# Substitutions in a minibinder against anaerobic ribonucleoside-triphosphate reductase-activating protein

The target was the anaerobic ribonucleoside-triphosphate reductase-activating protein from Eubacteriales.

Target sequence: MNWAEIKTNDIANGEGVRTSLFVSGCRHHCKNCFNSITWDFGYGNLFTEETMEEIFDSVDHDWINGITLLGGEPFEPENQKVLVPFLVMFREKFPNKNVWCYTGFTFEEILGTTEPKSRAATDISKEMLSLIDVLVDGPFIEDLHSITLKFRGSSNQRIIDIKKTAEQKKIVLYLE

Starting binder sequence: DKEKLLEKMKKILEKLMKEGYNPELMKTVMEALRKIDDLEELEEIFEQFLKQFFELKKYRRYR

The predicted pose of the binder on its target:
């Protein structure tokens, strides 16, 4: 997996102060995508143990609330393979910091309950969901864009509390 | 004095937000700044937040 940017002390991409990891690779190709350069899986730098250590050092401050996964598409099958081990280690080292993830897939697509079955529904996709606290799901749709929306680009997207959704067995929004 | 510096920083952010004041974002930023004990680091992190506020205002975007 490659990554385009690591943005520290980020206040724009999720609630609180965060380190944001912009992954490379996206097959959605949304019209007027904010990050179209990240569509290329080969863009940027290779994600290594040194990359992971850089992220861990950046969040190891009392004012950092957690990490955000975004950029290209974190739930592309290739990216899930790298991000799952990383998230396991992140949650072990920082159990009191949270994980936000932006995805162009829907929660239902990731769970594998849509027809036809989405490429996002892999043998590890449910494990990846369980390592995320807040999922911002759904494609960016320019005609539904509003500058008044908090932490999402278009009104079709949902801000899902993954833990409460699993506990209550229905979609529970973190923010409306 | 840290408290005087924090009050000055808050006033600067209030001016930047004036037409698009976001009380939740202000709370987030001020809570973070209060947790920073080293004054040089406090100023450095504040400048990083200012840059982000300026970029958000310039493009009139919030994510």
């Amino acid at each position: 997996m490659n990554w385009a940017e690591i943005k520290t002390n980020d206040i724009a991409n999720g609630e609180g102060v965060r380190t944001s990891l912009f992954v490379s690779g996206c097959r959605h190709h949304c019209k007027n995508c904010f990050n179209s350069i990240t569509w290329d899986f080969g863009y940027g730098n290779l994600f290594t143990e040194e990359t992971m250590e850089e992220i861990f050092d950046s969040v190891d401050h009392d004012w950092i609330n957690g990490i955000t996964l975004l950029g290209g598409e974190p739930f592309e099958p290739e990216n899930q393979k790298v991000l799952v081990p990383f998230l396991v280690m992140f949650r072990e080292k920082f159990p009191n910091k949270n994980v936000w993830c932006y995805t162009g897939f829907t929660f239902e697509e990731i769970l594998g309950t849509t027809e036809p079955k989405s490429r996002a529904a892999t043998d590890i996709s449910k494990e990846m969901l369980s390592l995320i606290d807040v999922l911002v799901d759904g494609p960016f749709i320019e005609d539904l864009h509003s500058i008044t929306l908090k932490f999402r680009g278009s009104s079709n997207q949902r801000i899902i509390d993954i833990k409460k959704t699993a506990e209550q067995k229905k979609i529970v929004l973190y923010l409306e | 004095d840290k408290e005087k510096l924090l009050e000055k920083m808050k006033k600067i952010l209030e001016k930047l937000m004036k037409e698009g004041y976001n009380p939740e974002l202000m709370k987030t930023v001020m809570e973070a700044l209060r947790k920073i004990d080293d004054l040089e680091e406090l100023e450095e992190i504040f400048e990083q937040f200012l840059k982000q506020f300026f970029e958000l205002k310039k493009y009139r975007r919030y994510r």

All structures and effects on binding described here came from computation, and none was measured.

1. The first variant carried Q48M in helix 3 of the binder, where the glutamine had hydrogen-bonded to target N9. Once the substitution was made, predicted binding stayed about level with the reference, meaning the best design so far, here the starting one. The methionine lay against target N9 without the hydrogen bond, which suggested that simple packing could stand in for it. The substitution was not kept.

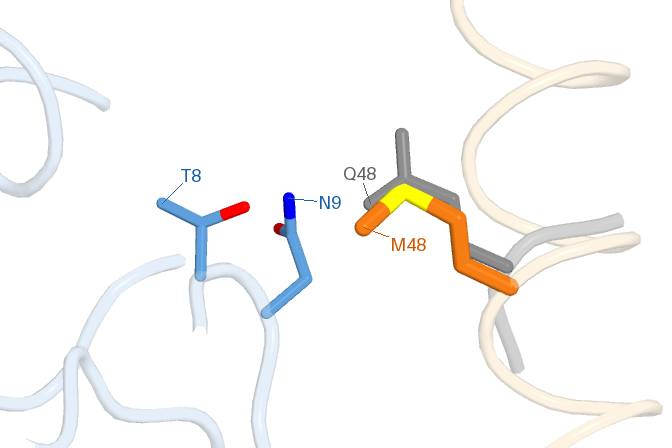
Q48M beside target T8 and N9, with the old side chain in gray, the new one in orange and target residues in blue. Dashes in these pictures mark polar contacts in a single prediction; the text counts only contacts that most of the models share.

2. V29L in helix 2 was paired with I36M in the following loop. The valine had rested on target I11 and the isoleucine on target W63. The predicted outcome was a loss of affinity, so the reference stood. Both new side chains kept those partners and binder L56 settled against target A12, but binder L25 lost target I11 and binder F49 lost target N9. The longer side chains may have disturbed their neighbours' fit, though neither was tested alone.

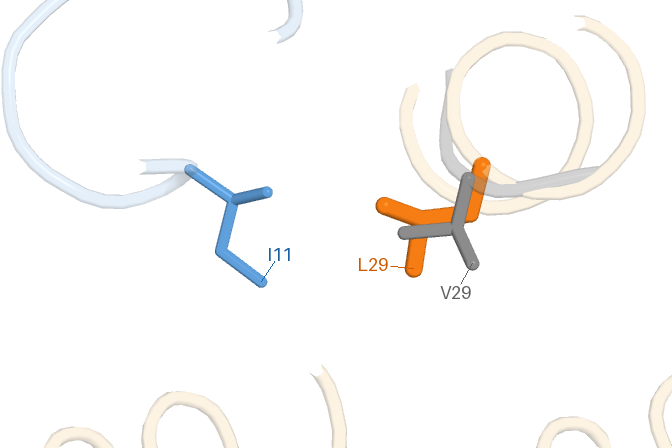
V29L with target I11.

3. F53L and L56M both lay in helix 3, where the phenylalanine had packed against target I11 and the leucine had only grazed target A12. This variant was predicted to outperform the reference and took its place, carrying both substitutions forward. L53 still met target I11 and M56 still only grazed target A12, while binder V29 came away from target I11. A smaller, nonaromatic side chain may have fitted better beside that isoleucine, but the contacts did not explain the gain or assign it to either substitution.

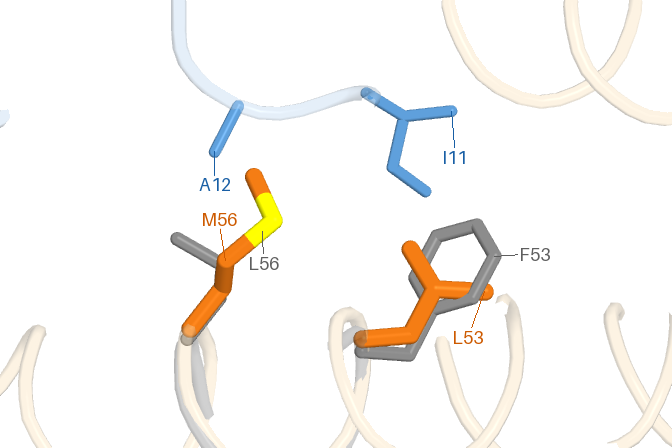
F53L and L56M with target I11 and A12.

4. Q52L in helix 3 came with R60I in the binder's C-terminal loop. The glutamine had hydrogen-bonded to the backbone of target N9 and I11 and packed against target D10 and I11, while the arginine had leaned on target I147. Against the reference, the pair lost heavily on predicted binding and was dropped. L52 kept the packing without the hydrogen bonds, I60 hardly reached target I147, and binder A32 gained contact with target W63. Leucine cannot satisfy polar backbone groups as an amide can, which was a plausible cause, although R60I may have contributed.

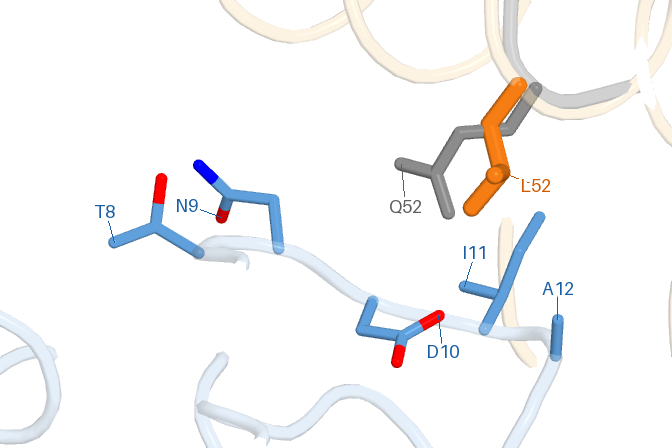
Q52L alongside target T8, N9, D10, I11 and A12.

5. L50V shortened a helix 3 residue that had no persistent contact with the target. Neither variant nor reference emerged as the better predicted binder, and the leucine stayed. The valine also made no lasting contact. Elsewhere, binder V29 regained target I11 and binder R63 met target Y102, a reminder that extra contacts in a model need not improve its predicted affinity.

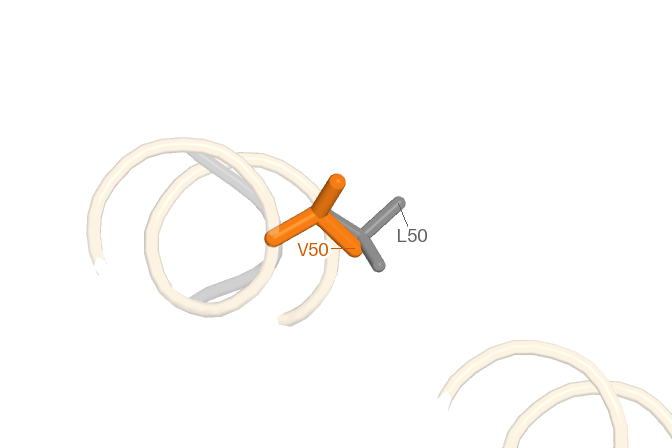
L50V, with no target residue near enough to draw.

6. Q48H replaced the helix 3 glutamine that bonded to target N9, and R63H changed the binder's terminal residue, which had no stable partner in the reference. Together they were predicted to do little to binding and were not retained. The binder shifted on the target, with H48 lying against target N9 and hydrogen-bonding to the backbone of target T8, while H63 remained unengaged. Position 48 appeared able to meet this target loop in more than one way.

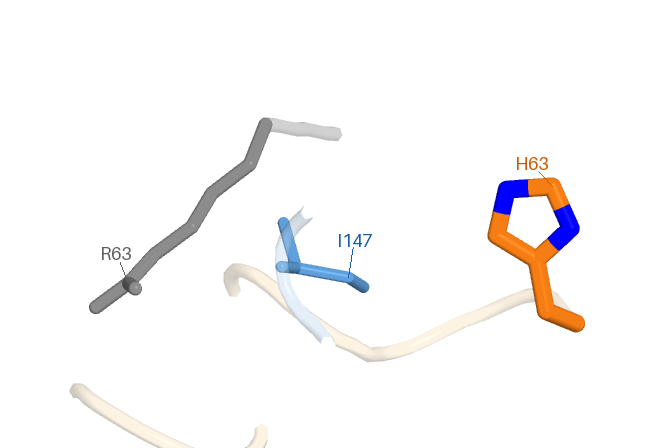
R63H near target I147, with the old binder superimposed on the new pose.

7. N22D put a negative charge in the loop before helix 2, where the asparagine had made no regular contact with the target. With this substitution the modelled interaction strengthened, and the variant became the reference, now carrying N22D, F53L and L56M. The aspartate formed a salt bridge with target K150. Since this was a lone substitution between side chains of nearly the same size and shape, charge pairing was the likely source of the gain.

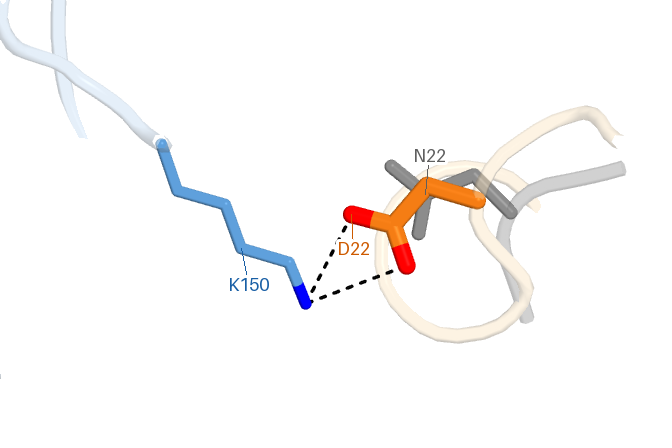
N22D with target K150.

8. A32F in helix 2 was combined with E41K in helix 3. The alanine had lightly brushed target V17 and W63, and the glutamate had lain against that same tryptophan. The prediction was a large loss of affinity, and both were discarded. F32 pressed on target G16, V17 and N65, but binder L25 lost target I11 and binder T28 lost target G16. K41 only skimmed target H61 and W63. The bulky ring may have wedged helix 2 out of its seat, although its effect could not be separated from that of the charge reversal.

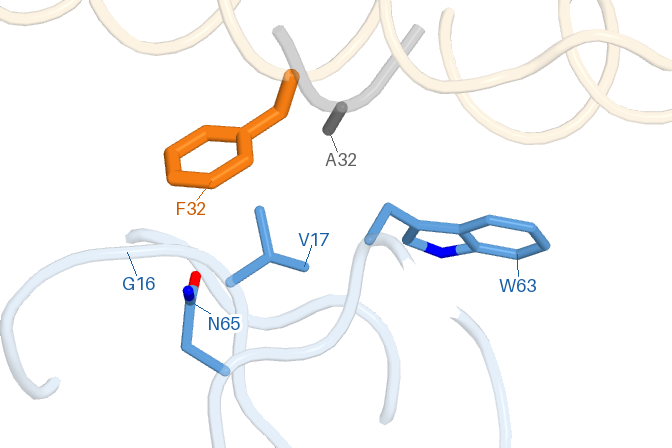
A32F among target G16, V17, W63 and N65.

9. M9Q altered a helix 1 residue with no lasting target contact, while I45V trimmed a helix 3 side chain that had touched target N9 and W63. The variant roughly matched the reference in computed binding and was not adopted. Binder Q9 stayed clear of the interface, and V45 kept target N9 but lost target W63. That particular contact with the tryptophan therefore seemed dispensable.

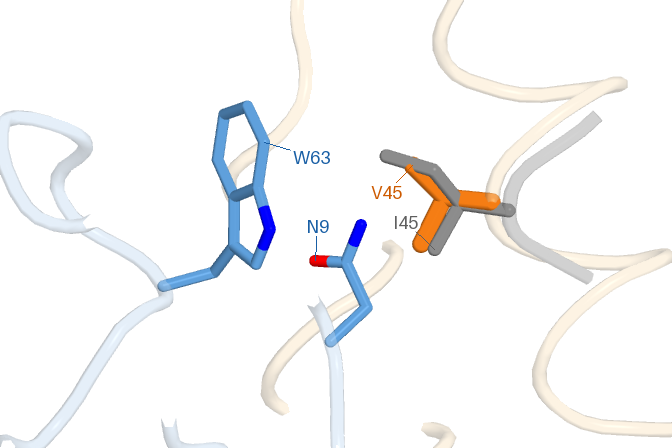
I45V with target N9 and W63.

10. E31D shortened a helix 2 glutamate that had no settled partner on the target, and Q48M again replaced the glutamine bonded to target N9. Against the reference, the prediction was a near tie, so nothing was carried forward. D31 found no partner either, and M48 rested on target N9 as before. Keeping the charge at a position outside the interface probably changed little that the target could sense.

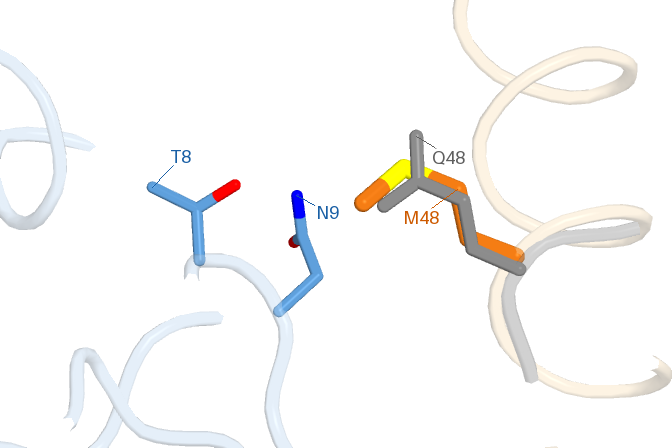
Q48M, from the variant also carrying E31D, with target T8 and N9.

11. Q48M was then made alone on the reference containing D22, in which binder Q48 still hydrogen-bonded to target N9. Of the two designs, neither was expected to bind appreciably better, and the glutamine remained. The methionine once more packed against target N9. The substitutions adopted since the first variant had apparently not altered the tolerance of this position.

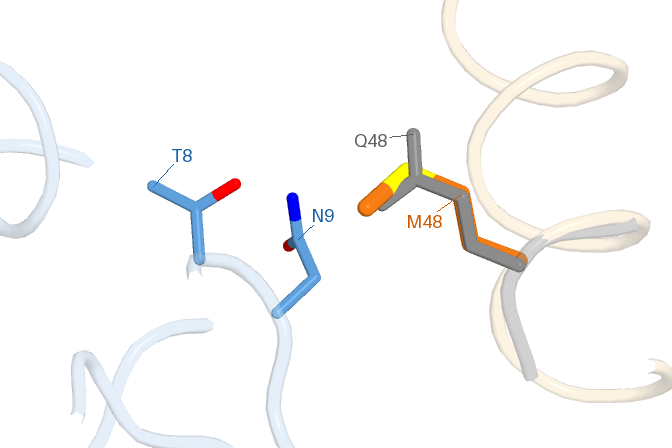
Q48M as a single substitution, with target T8 and N9.

12. K10E reversed a charge in helix 1, at a residue without sustained target contact, and came with Q48M at the glutamine that bonded to target N9. The calculation indicated essentially no effect on binding, leaving the reference unchanged. Binder E10 did not engage the target, and M48 took up its usual place against target N9. Unlike D22, this new acid had no basic partner across the interface, which may be why it brought no benefit.

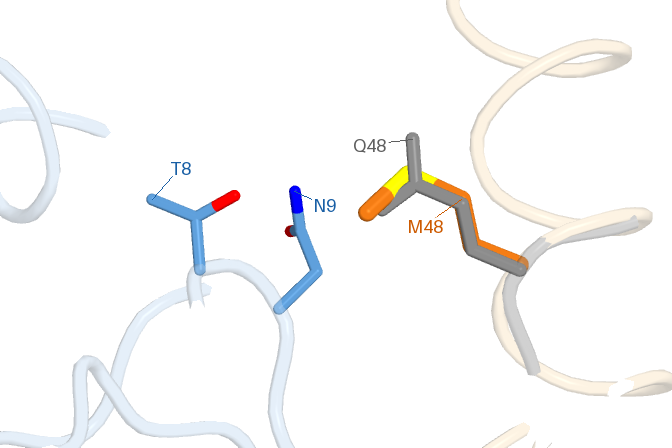
Q48M, from the variant also carrying K10E, with target T8 and N9.

13. E14R in helix 1 was paired with Y62Q in the C-terminal loop. The glutamate had made no consistent target contact, whereas the tyrosine had lain against target R152. With both in place, the predicted interaction was about as strong as in the reference, which was retained. The pose shifted, and neither new residue held on to the target. The tyrosine's contact may have been worth little, or the shift may have compensated for its loss.

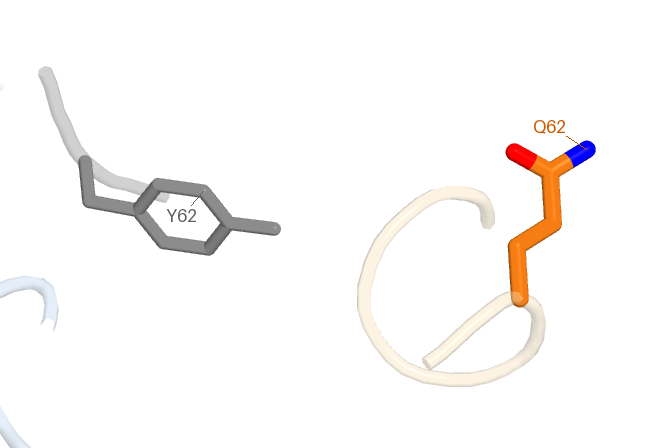
Y62Q, with the old binder overlaid on the new pose and no target residue close enough to show.

14. R60M changed a C-terminal loop arginine that, in this reference, no longer kept regular contact with the target. The computed result was no appreciable change in affinity, and the arginine stayed. The methionine did pack against target I147, a reasonable hydrophobic match. A contact made from a presumably mobile tail may have gained too little to matter.

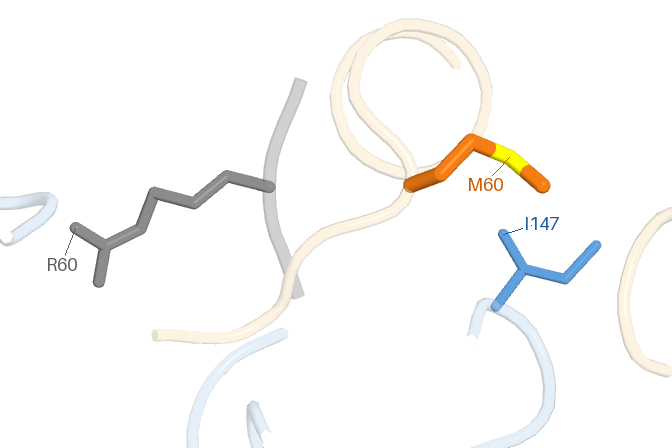
R60M and target I147, with the old binder superimposed on the new pose.

15. Y59K replaced a tyrosine at the end of helix 3 that had no enduring contact with the target. The resulting binder was modelled as binding about as well as the reference and was set aside. The lysine did not engage the target either, which probably explained why exchanging an aromatic ring for a positive charge was tolerated.

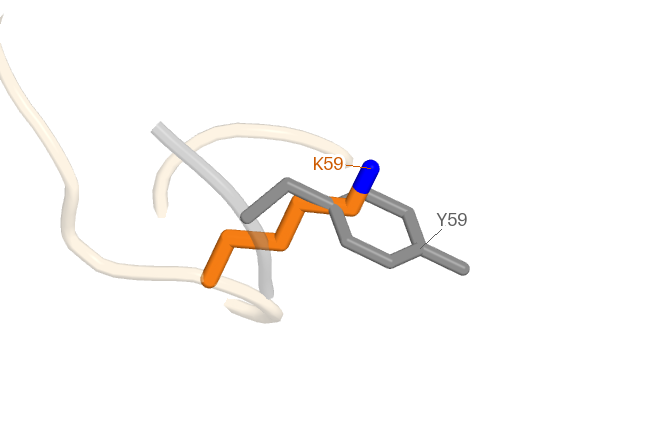
Y59K, with no target residue within drawing distance.

16. Q52N in helix 3 came with R63Y at the C terminus. The glutamine had bonded to the backbone of target N9 and I11 while packing against target D10 and I11. In this reference, the arginine had bonded to the backbone of target G72 and rested on target Y102. The variant fell far behind the reference in predicted binding and was rejected. N52 touched target K7 and bonded to the backbone of target T8 and N9, while Y63 made only glancing contacts with target N13, N35, Y102, F140 and Q157. Binder Q48 gained a hydrogen bond to target T8, binder E55 formed a salt bridge with target K7, and target W63 gained binder A32 but lost binder E41. The shorter amide may have been unable to reach target I11, pulling the bonding out of register. That reading agreed with the Q52L variant, but each also carried a tail substitution that could have shared the blame.

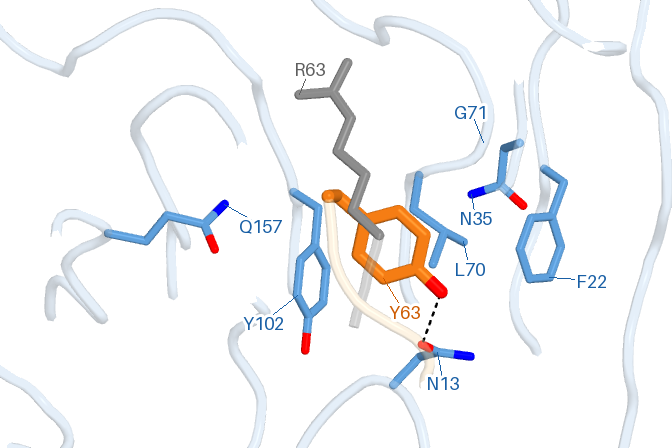
R63Y with target N13, F22, N35, L70, G71, Y102 and Q157.

17. D38G removed a side chain from the loop between helices 2 and 3, where the aspartate had no stable target contact. Neither design had a clear edge in predicted binding, so the reference was kept. The glycine likewise stayed off the target, and the turn appeared to tolerate both the lost charge and the added backbone freedom.

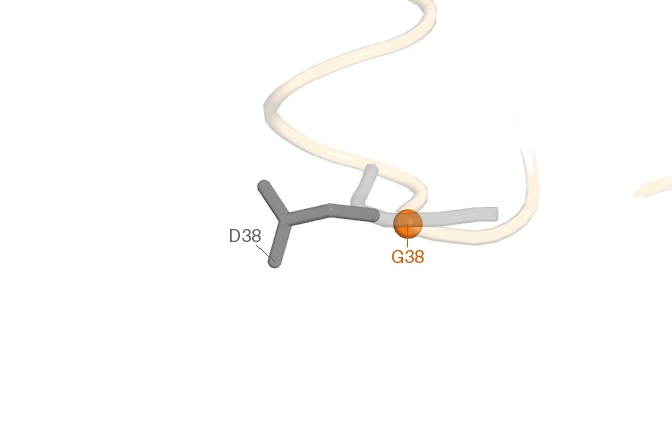
D38G, with no target residue close enough to appear.

18. E7A replaced a helix 1 glutamate that had not engaged the target in any lasting way. It was predicted to leave binding much as it was and was not taken up. The alanine also lacked a target partner, and since alanine suits a helix well, it probably left the fold undisturbed.

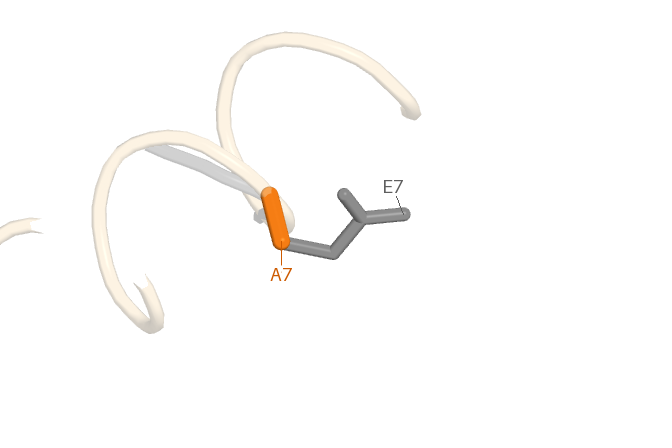
E7A, with no target residue near enough to include.

The best design overall was the seventh variant, which carried N22D, F53L and L56M. It was predicted to bind better than the starting design, and its interface was modelled with confidence.

Final binder sequence: DKEKLLEKMKKILEKLMKEGYDPELMKTVMEALRKIDDLEELEEIFEQFLKQLFEMKKYRRYR

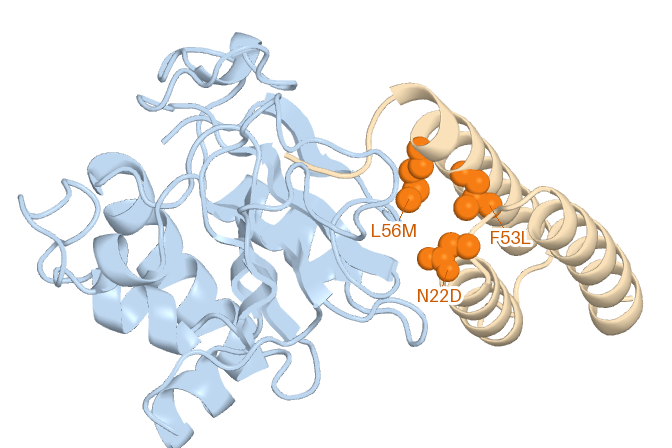
The whole final complex, with the target in pale blue, the binder in pale orange and the side chains changed by N22D, F53L and L56M as orange spheres.

The predictions favored a binder that gripped the target loop from N9 to A12 with both hydrophobic packing and backbone hydrogen bonds. Binder L25, F49 and L53 gathered around target I11, F49 also reached target N9 and V17, and M56 lay against target A12 in the final model. Leucine at 53 and methionine at 56 were favored as a pair. Binder Q52 supplied the backbone bonds and seemed to need both its amide and its length. The clearest individual gain came from an aspartate at binder position 22, facing target K150.

Around that centre, binder T28 met target G16, and binder K35, I36, E41 and I45 covered target W63. Binder position 45 accepted valine, and position 48 accepted methionine or histidine, without predicted benefit. In the tail, binder Y62 met target R152 and binder R63 met target G72 and Y102, but no substitution tried there or in helix 1 improved predicted binding. The predictions argued against replacing binder Q52, lengthening V29 and I36 together, or combining a large ring at position 32 with lysine at 41, though each of those warnings rested on variants with paired substitutions.